Student: Which surface does this nanobody cover on its target, a RidA family protein from Comamonadaceae?

The target sequence is MFVSGATAGTAAPYDTAQQTRIVFDKILARLAEHGATRDDIRKLTVFLTDIREYALFSEVRNQLFADSPAPPASSAVEARLGSASVRVEIEAIAVRLGG

The starting nanobody is QVQLVESGGGPVEAGGSLRLSCAASGRTFILIAMAWFRQAPGKEREFLSVLFWSGGTTSIADSVKGRFTMSRDPAKITVYLQMNGLKPEDTAVYYCAAESVPLGGGSSGYEDNDDWGQGTQVTVSS

Predicted structure:
Amino acid sequence: MFVSGATAGTAAPYDTAQQTRIVFDKILARLAEHGATRDDIRKLTVFLTDIREYALFSEVRNQLFADSPAPPASSAVEARLGSASVRVEIEAIAVRLGG
Amino acid sequence: QVQLVESGGGPVEAGGSLRLSCAASGRTFILIAMAWFRQAPGKEREFLSVLFWSGGTTSIADSVKGRFTMSRDPAKITVYLQMNGLKPEDTAVYYCAAESVPLGGGSSGYEDNDDWGQGTQVTVSS
Repeated sequence: MFVSGATAGTAAPYDTAQQTRIVFDKILARLAEHGATRDDIRKLTVFLTDIREYALFSEVRNQLFADSPAPPASSAVEARLGSASVRVEIEAIAVRLGG
Repeated sequence: QVQLVESGGGPVEAGGSLRLSCAASGRTFILIAMAWFRQAPGKEREFLSVLFWSGGTTSIADSVKGRFTMSRDPAKITVYLQMNGLKPEDTAVYYCAAESVPLGGGSSGYEDNDDWGQGTQVTVSS
């Protein structure tokens, strides 16, 4: 199950940590629509407009998976993204374990 | 798509208070965040406050910190902007915006356009 790259919208001028939270909330909403949870995520591919902001992304990721028995593999790279306001894009691969 | 209806605007004397409301409704969606903006005539739209729906936490713009607070009623899918100590420069049309994920609609991540309400006028007299 592939969740397309998600980005934050423009409902607010989000910083990188806030965009990461928005993006994960969107990914989790899509997973929940298919009966999947964060524990079904196997891989995250992360695009940051500024790799120096990696910690802002990773702190949010680490909090989300802090009590997970099988956190996903994660890769982050620097990339120019679809608009000037976008700081982070995340793509996920999930596999349903119980269903 | 989320439909947003603002209310609670109107005339108010300087130093007074107002509470704005924004109710969200529509087809099946998961709400991610809601925000307040304002726009005075001839000025750019100004961000005021955002509420992140999953935890209910808020962030407030420095220009109104200490005077404006944002809150929600999750049962009514409604956010509020409590505005205290109003000044004539707060005169503007106040807009609500929402970021959501539509359910059953197909592709995720590419439907990131915000939905906006029509606005409610706040007029602060001196």

Tutor: It covers a loop of mostly small residues, from S4 to Y14, and a helical face from Q18 to E33, where I22 and A29 lie among charged side chains. Numbering is sequential along each chain, with no antibody scheme. Every structure and outcome here is a prediction, not a laboratory measurement.

Student: What does the first trial, I30K in CDR1 with F52L in CDR2, do?

Tutor: Predicted affinity falls sharply. In the starting design, binder I30 rests on target A29, and binder F52 lies against target Y14, Q18, R21 and I22. The variant has no reliable placement, so its contacts are unknown. A charge at a nonpolar contact or the loss of a broad ring could be responsible.

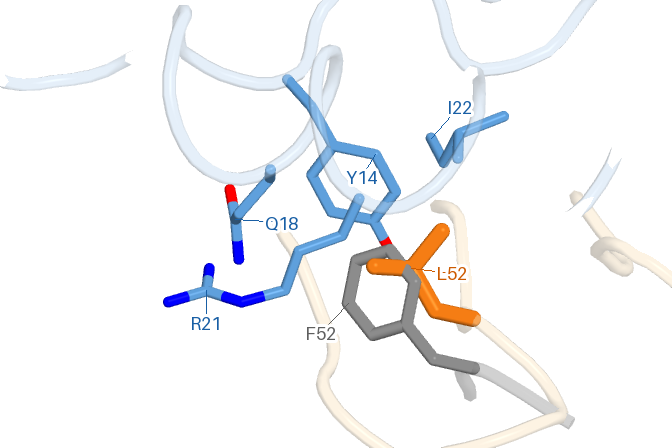
F52L is shown by target Y14, Q18, R21 and I22, with the old side chain gray, the new one orange and target residues blue. These views use one predicted model apiece and draw its polar contacts as dashes; the text counts only contacts that most of the models share.

Student: What about I30Y with G55Y in CDR2?

Tutor: The modelled interaction gets weaker. Binder Y30 keeps target A29 and adds a hydrogen bond to target E33, but the backbone of binder G104 loses its own bond to E33. Position 55 makes no lasting contact either way. The tyrosine may simply trade one bond for another.

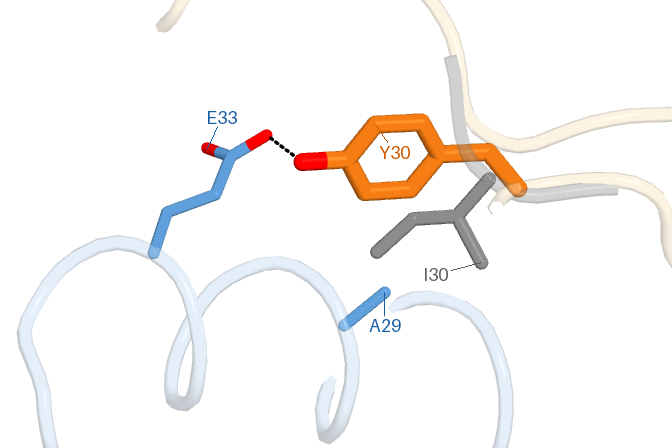
I30Y appears beside target A29 and E33.

Student: And V101D with D112S, both in CDR3?

Tutor: Computed binding goes down a long way. Binder V101 normally nestles among target K26, A29 and R30, while binder D112 has no stable contact. The variant cannot be placed with confidence. Two basic neighbors might seem to invite aspartate, but valine probably suits the nonpolar stems of their side chains.

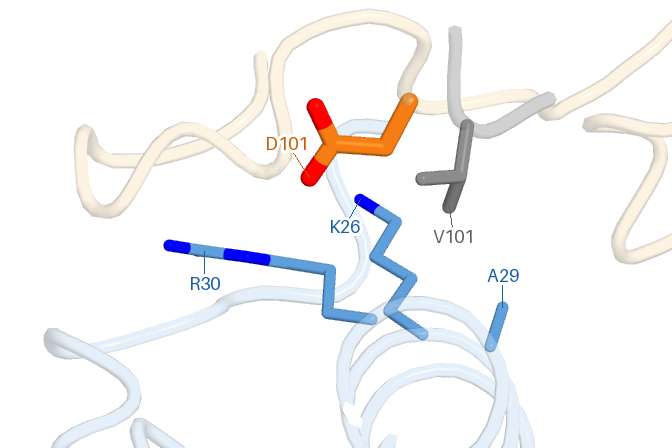
V101D is drawn with target K26, A29 and R30.

Student: How do E99D and P102D fare in CDR3?

Tutor: The predicted effect is negative. Binder E99 bonds to target Y14 and the G9 backbone, and forms a salt bridge with target K26. The shorter D99 keeps Y14 and bonds to the backbone of target T10 and A11, but loses the bridge. Binder D102 also lacks proline's backbone bond to target R30. Either loss could matter.

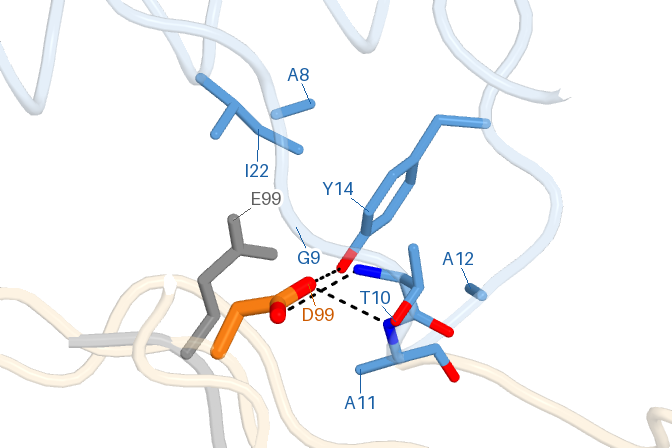
E99D is shown with target G9, T10, A11 and Y14.

Student: What happens with G55N and E99P?

Tutor: Predicted affinity falls. Binder N55 gains a hydrogen bond to target R21, but P99 only leans on target I22, giving up the glutamate's polar contacts. Binder I30, V101 and P102 also lose contacts along the helix. The new bonds, here and elsewhere, apparently do not compensate.

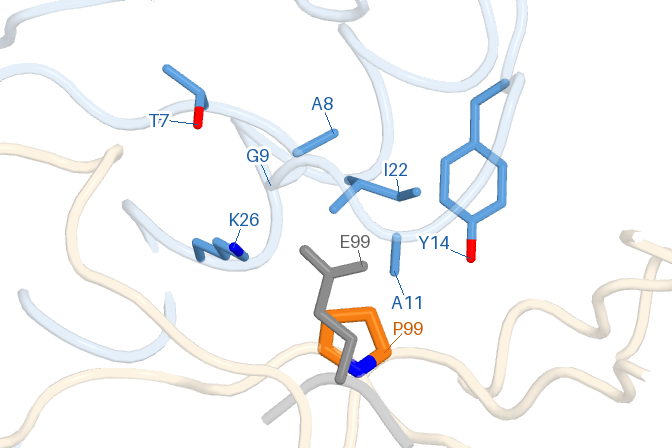
E99P appears among target G9, Y14, I22 and K26.

Student: What of T57E in CDR2 with S108Y in CDR3?

Tutor: Computed binding stays about level, so the starting design remains the running best. Binder T57 only brushes target R21, whereas E57 forms a salt bridge with it. Binder position 108 merely grazes target S4 before and after. A new charge pair does not guarantee a gain.

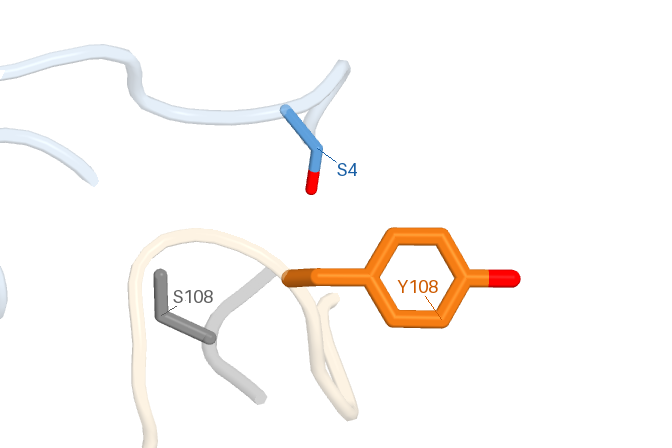
S108Y is shown near target S4, with the old binder laid onto the new pose.

Student: And T57D with P102R?

Tutor: The modelled interaction gets stronger, and both replacements enter the running best. Binder D57 forms a salt bridge with target R21, and binder S54 gains a hydrogen bond to the same arginine. Binder R102 only skims target E33, without proline's backbone bond to R30. The shorter acid may organize the R21 contacts well, but neither replacement is tested alone.

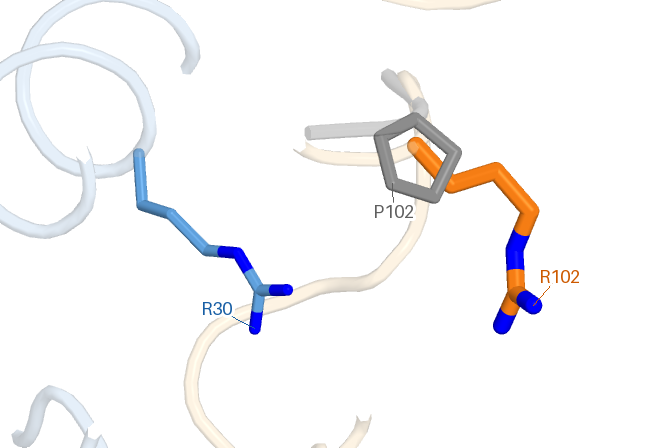
P102R is drawn beside target R30.

Student: From there, what do F52P and the CDR3 replacement G109D do?

Tutor: Predicted affinity falls steeply. Binder F52 covers target R21 and I22 in the running best, while P52 holds no lasting contact. Binder position 109 stays in faint contact with target S4 and R30. Proline probably leaves the helix uncovered and may distort CDR2, though losing glycine's flexibility could also cost something.

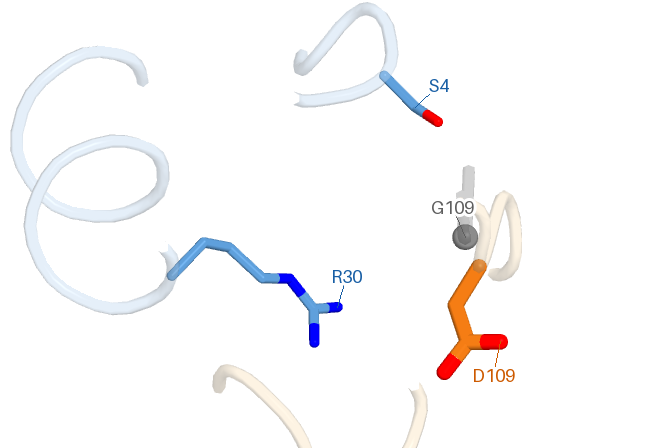
G109D appears with target S4 and R30.

Student: How about F52L with G104Y in CDR3?

Tutor: The predicted effect is roughly neutral, and neither is kept. The pose shifts, and binder L52 lies against target Q18, R21 and I22. Binder Y104 retains glycine's bond to target E33, which needs only the backbone. Leucine can therefore serve at 52 here. That casts suspicion on I30K in the first trial, although the backgrounds differ.

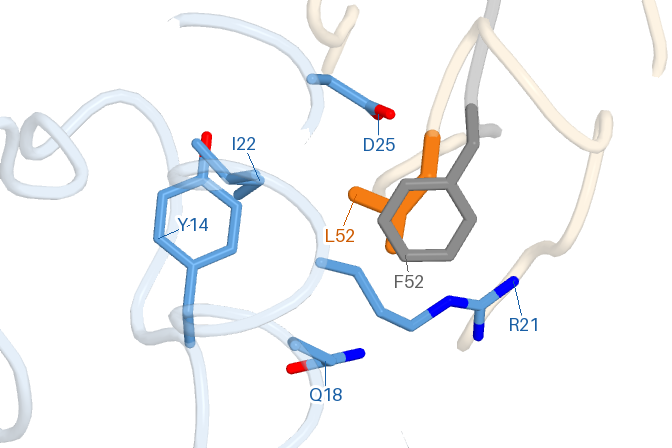
F52L is shown with target Y14, Q18, R21, I22 and D25.

Student: What comes of I32Q in CDR1 with S54Y in CDR2?

Tutor: The modelled interaction gets much weaker. In the running best, binder I32 sits against target I22, D25 and K26, and binder S54 bonds to target R21 and D25. No trustworthy arrangement emerges for the variant. Glutamine makes a nonpolar contact polar, and tyrosine may be too large for serine's place, so either is a plausible cause.

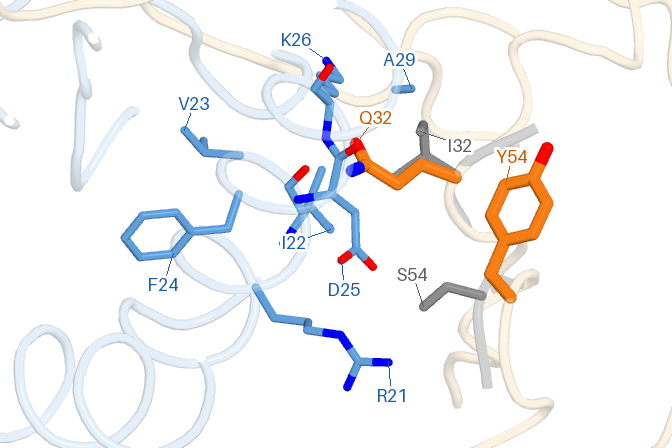
I32Q and S54Y are shown near target R21, I22, D25 and K26, with the variant laid onto the earlier design's pose.

Student: And D57L with G109Y?

Tutor: Computed binding goes down heavily. Binder L57 cannot form the salt bridge with target R21, and binder S54 loses its bonds to both R21 and D25. Binder Y109 just grazes target S4. This suggests the aspartate supports a small polar network, though the bulk at 109 may contribute to the loss.

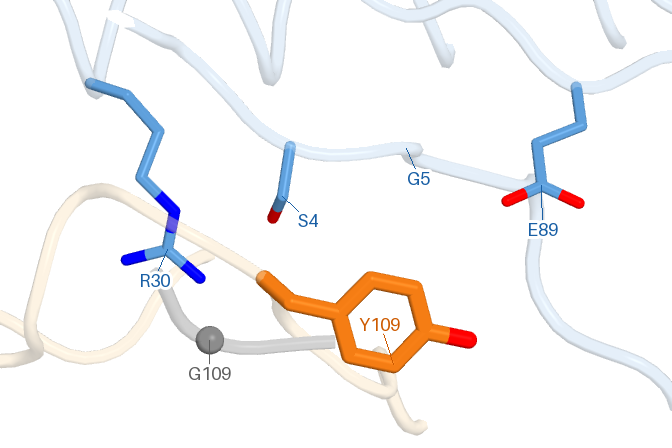
G109Y is drawn with target S4, G5, R30 and E89.

Student: What do I32V and D112A give?

Tutor: Predicted affinity hardly moves, and the running best stands. Binder V32 meets target I22, D25 and K26 just as isoleucine does, so a smaller branched side chain seems adequate. Binder position 112 swaps a faint contact with target K26 for faint ones along the loop, while binder S54 loses its bond to target D25.

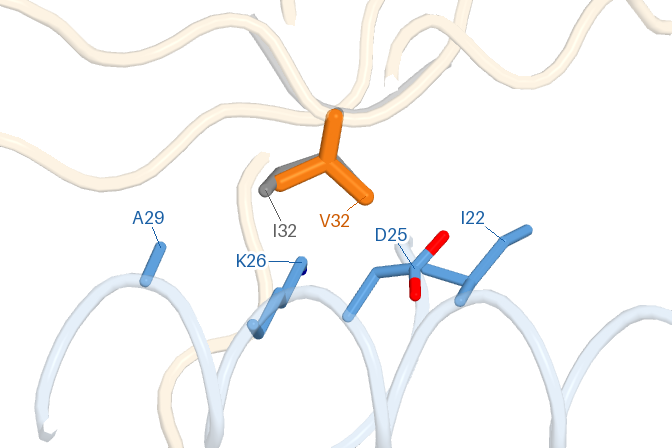
I32V appears against target I22, D25, K26 and A29.

Student: What about V50A in CDR2 with Y110T in CDR3?

Tutor: Computed binding goes up, and this becomes the running best. Binder A50 keeps valine's contact with target Y14, while T110 gives up tyrosine's contact with target G5. Binder F37, F47 and F52 gain contacts with target A11, A12 and Y14 respectively, as some other loop contacts disappear. Less bulk may let the loop settle better, but the contacts do not clearly explain the gain.

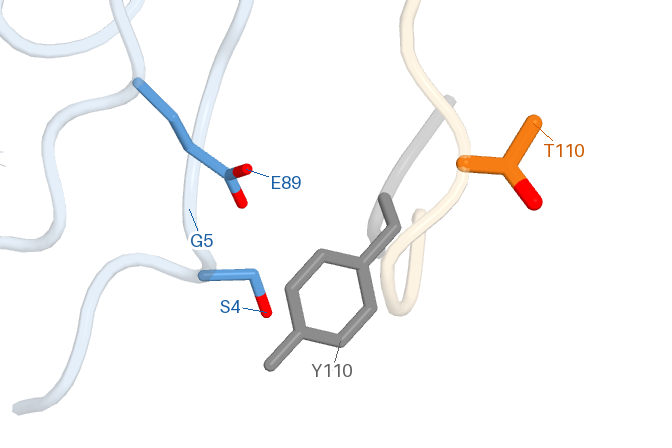
Y110T is shown with target S4, G5 and E89.

Student: How do F52H and S108N compare with that?

Tutor: The modelled interaction gets weaker. Binder H52 keeps target R21 and I22 and adds a hydrogen bond to R21, but loses target Y14 and Q18. Binder N108 turns a glancing contact with target S4 into a bond between backbones. Nonpolar coverage at 52 seems worth more than these bonds.

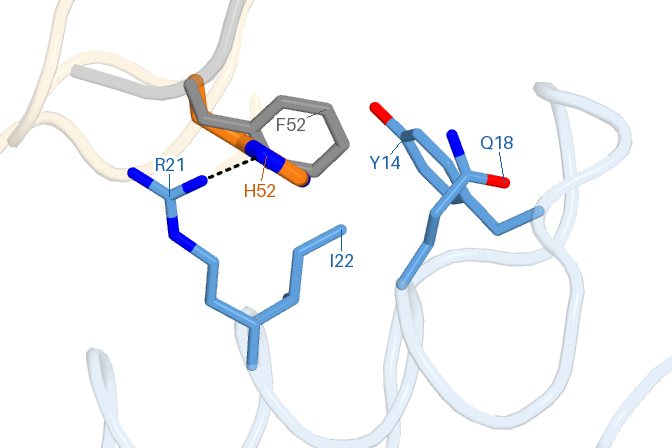
F52H is drawn with target Y14, Q18, R21 and I22.

Student: And I30Y with V101Y?

Tutor: The predicted effect is negative. Binder Y30 rests on target A29, as isoleucine does. Binder Y101 keeps A29 and R30 and hydrogen bonds to target R30 and E33, but leaves K26. Binder R102 also loses the backbone bond to R30 that it has in the running best. Two large rings may crowd this stretch of helix.

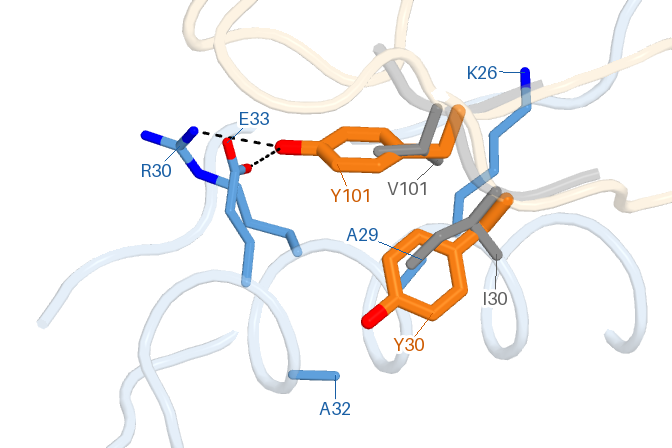
V101Y and I30Y appear by target K26, A29, R30 and E33.

Student: What do S59T in CDR2 and N113M in CDR3 do?

Tutor: Predicted affinity falls. Binder position 59 only brushes target Q18 either way, and M113 loses asparagine's slight contact with target K26. Binder D112 gains a hydrogen bond to target T10. These small changes do not account for the result.

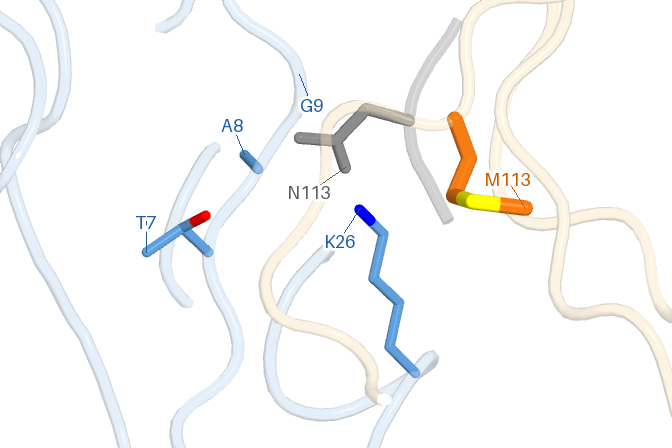
N113M is shown with target T7, A8, G9 and K26.

Student: Which design is best overall?

Tutor: The one carrying V50A, T57D, P102R and Y110T. Its predicted affinity rises far above that of the start, and its interface is modelled with confidence.

Its sequence is QVQLVESGGGPVEAGGSLRLSCAASGRTFILIAMAWFRQAPGKEREFLSALFWSGGDTSIADSVKGRFTMSRDPAKITVYLQMNGLKPEDTAVYYCAAESVRLGGGSSGTEDNDDWGQGTQVTVSS

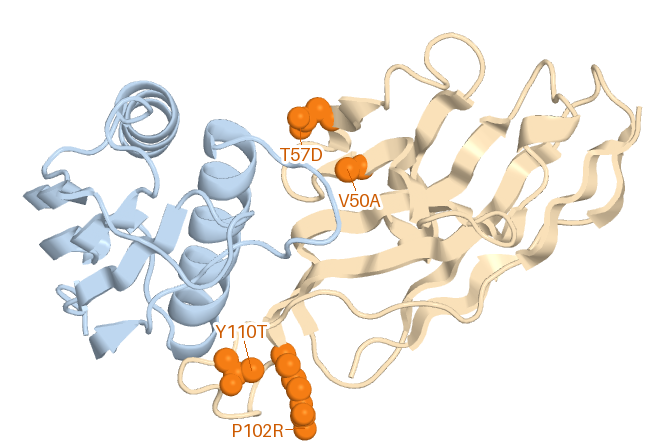
The whole final complex shows the target in pale blue, the binder in pale orange and the side chains that differ from the start as orange spheres.

Student: So what does this target want from a binder?

Tutor: The predictions favor nonpolar coverage of the helix: isoleucine at binder 30 on target A29, isoleucine or valine at 32 beside target I22, valine at 101 between target K26 and R30, and phenylalanine or perhaps leucine at 52. Against the target loop, they favor the framework rings F37, F47 and W116, with alanine at 50 beside target Y14.

They also favor well-placed polar partners: binder S54 and D57 at target R21, the long acid E99 reaching target K26, and backbone bonds from binder 102 and 104 to target R30 and E33. Since the replacements come in pairs, individual blame is uncertain. Still, the predictions argue against charge or large rings at 30 and 101, polar residues at 32 and 52, proline at 52 or 99, bulk at 54, replacing G109, and trading close nonpolar contact for an extra hydrogen bond.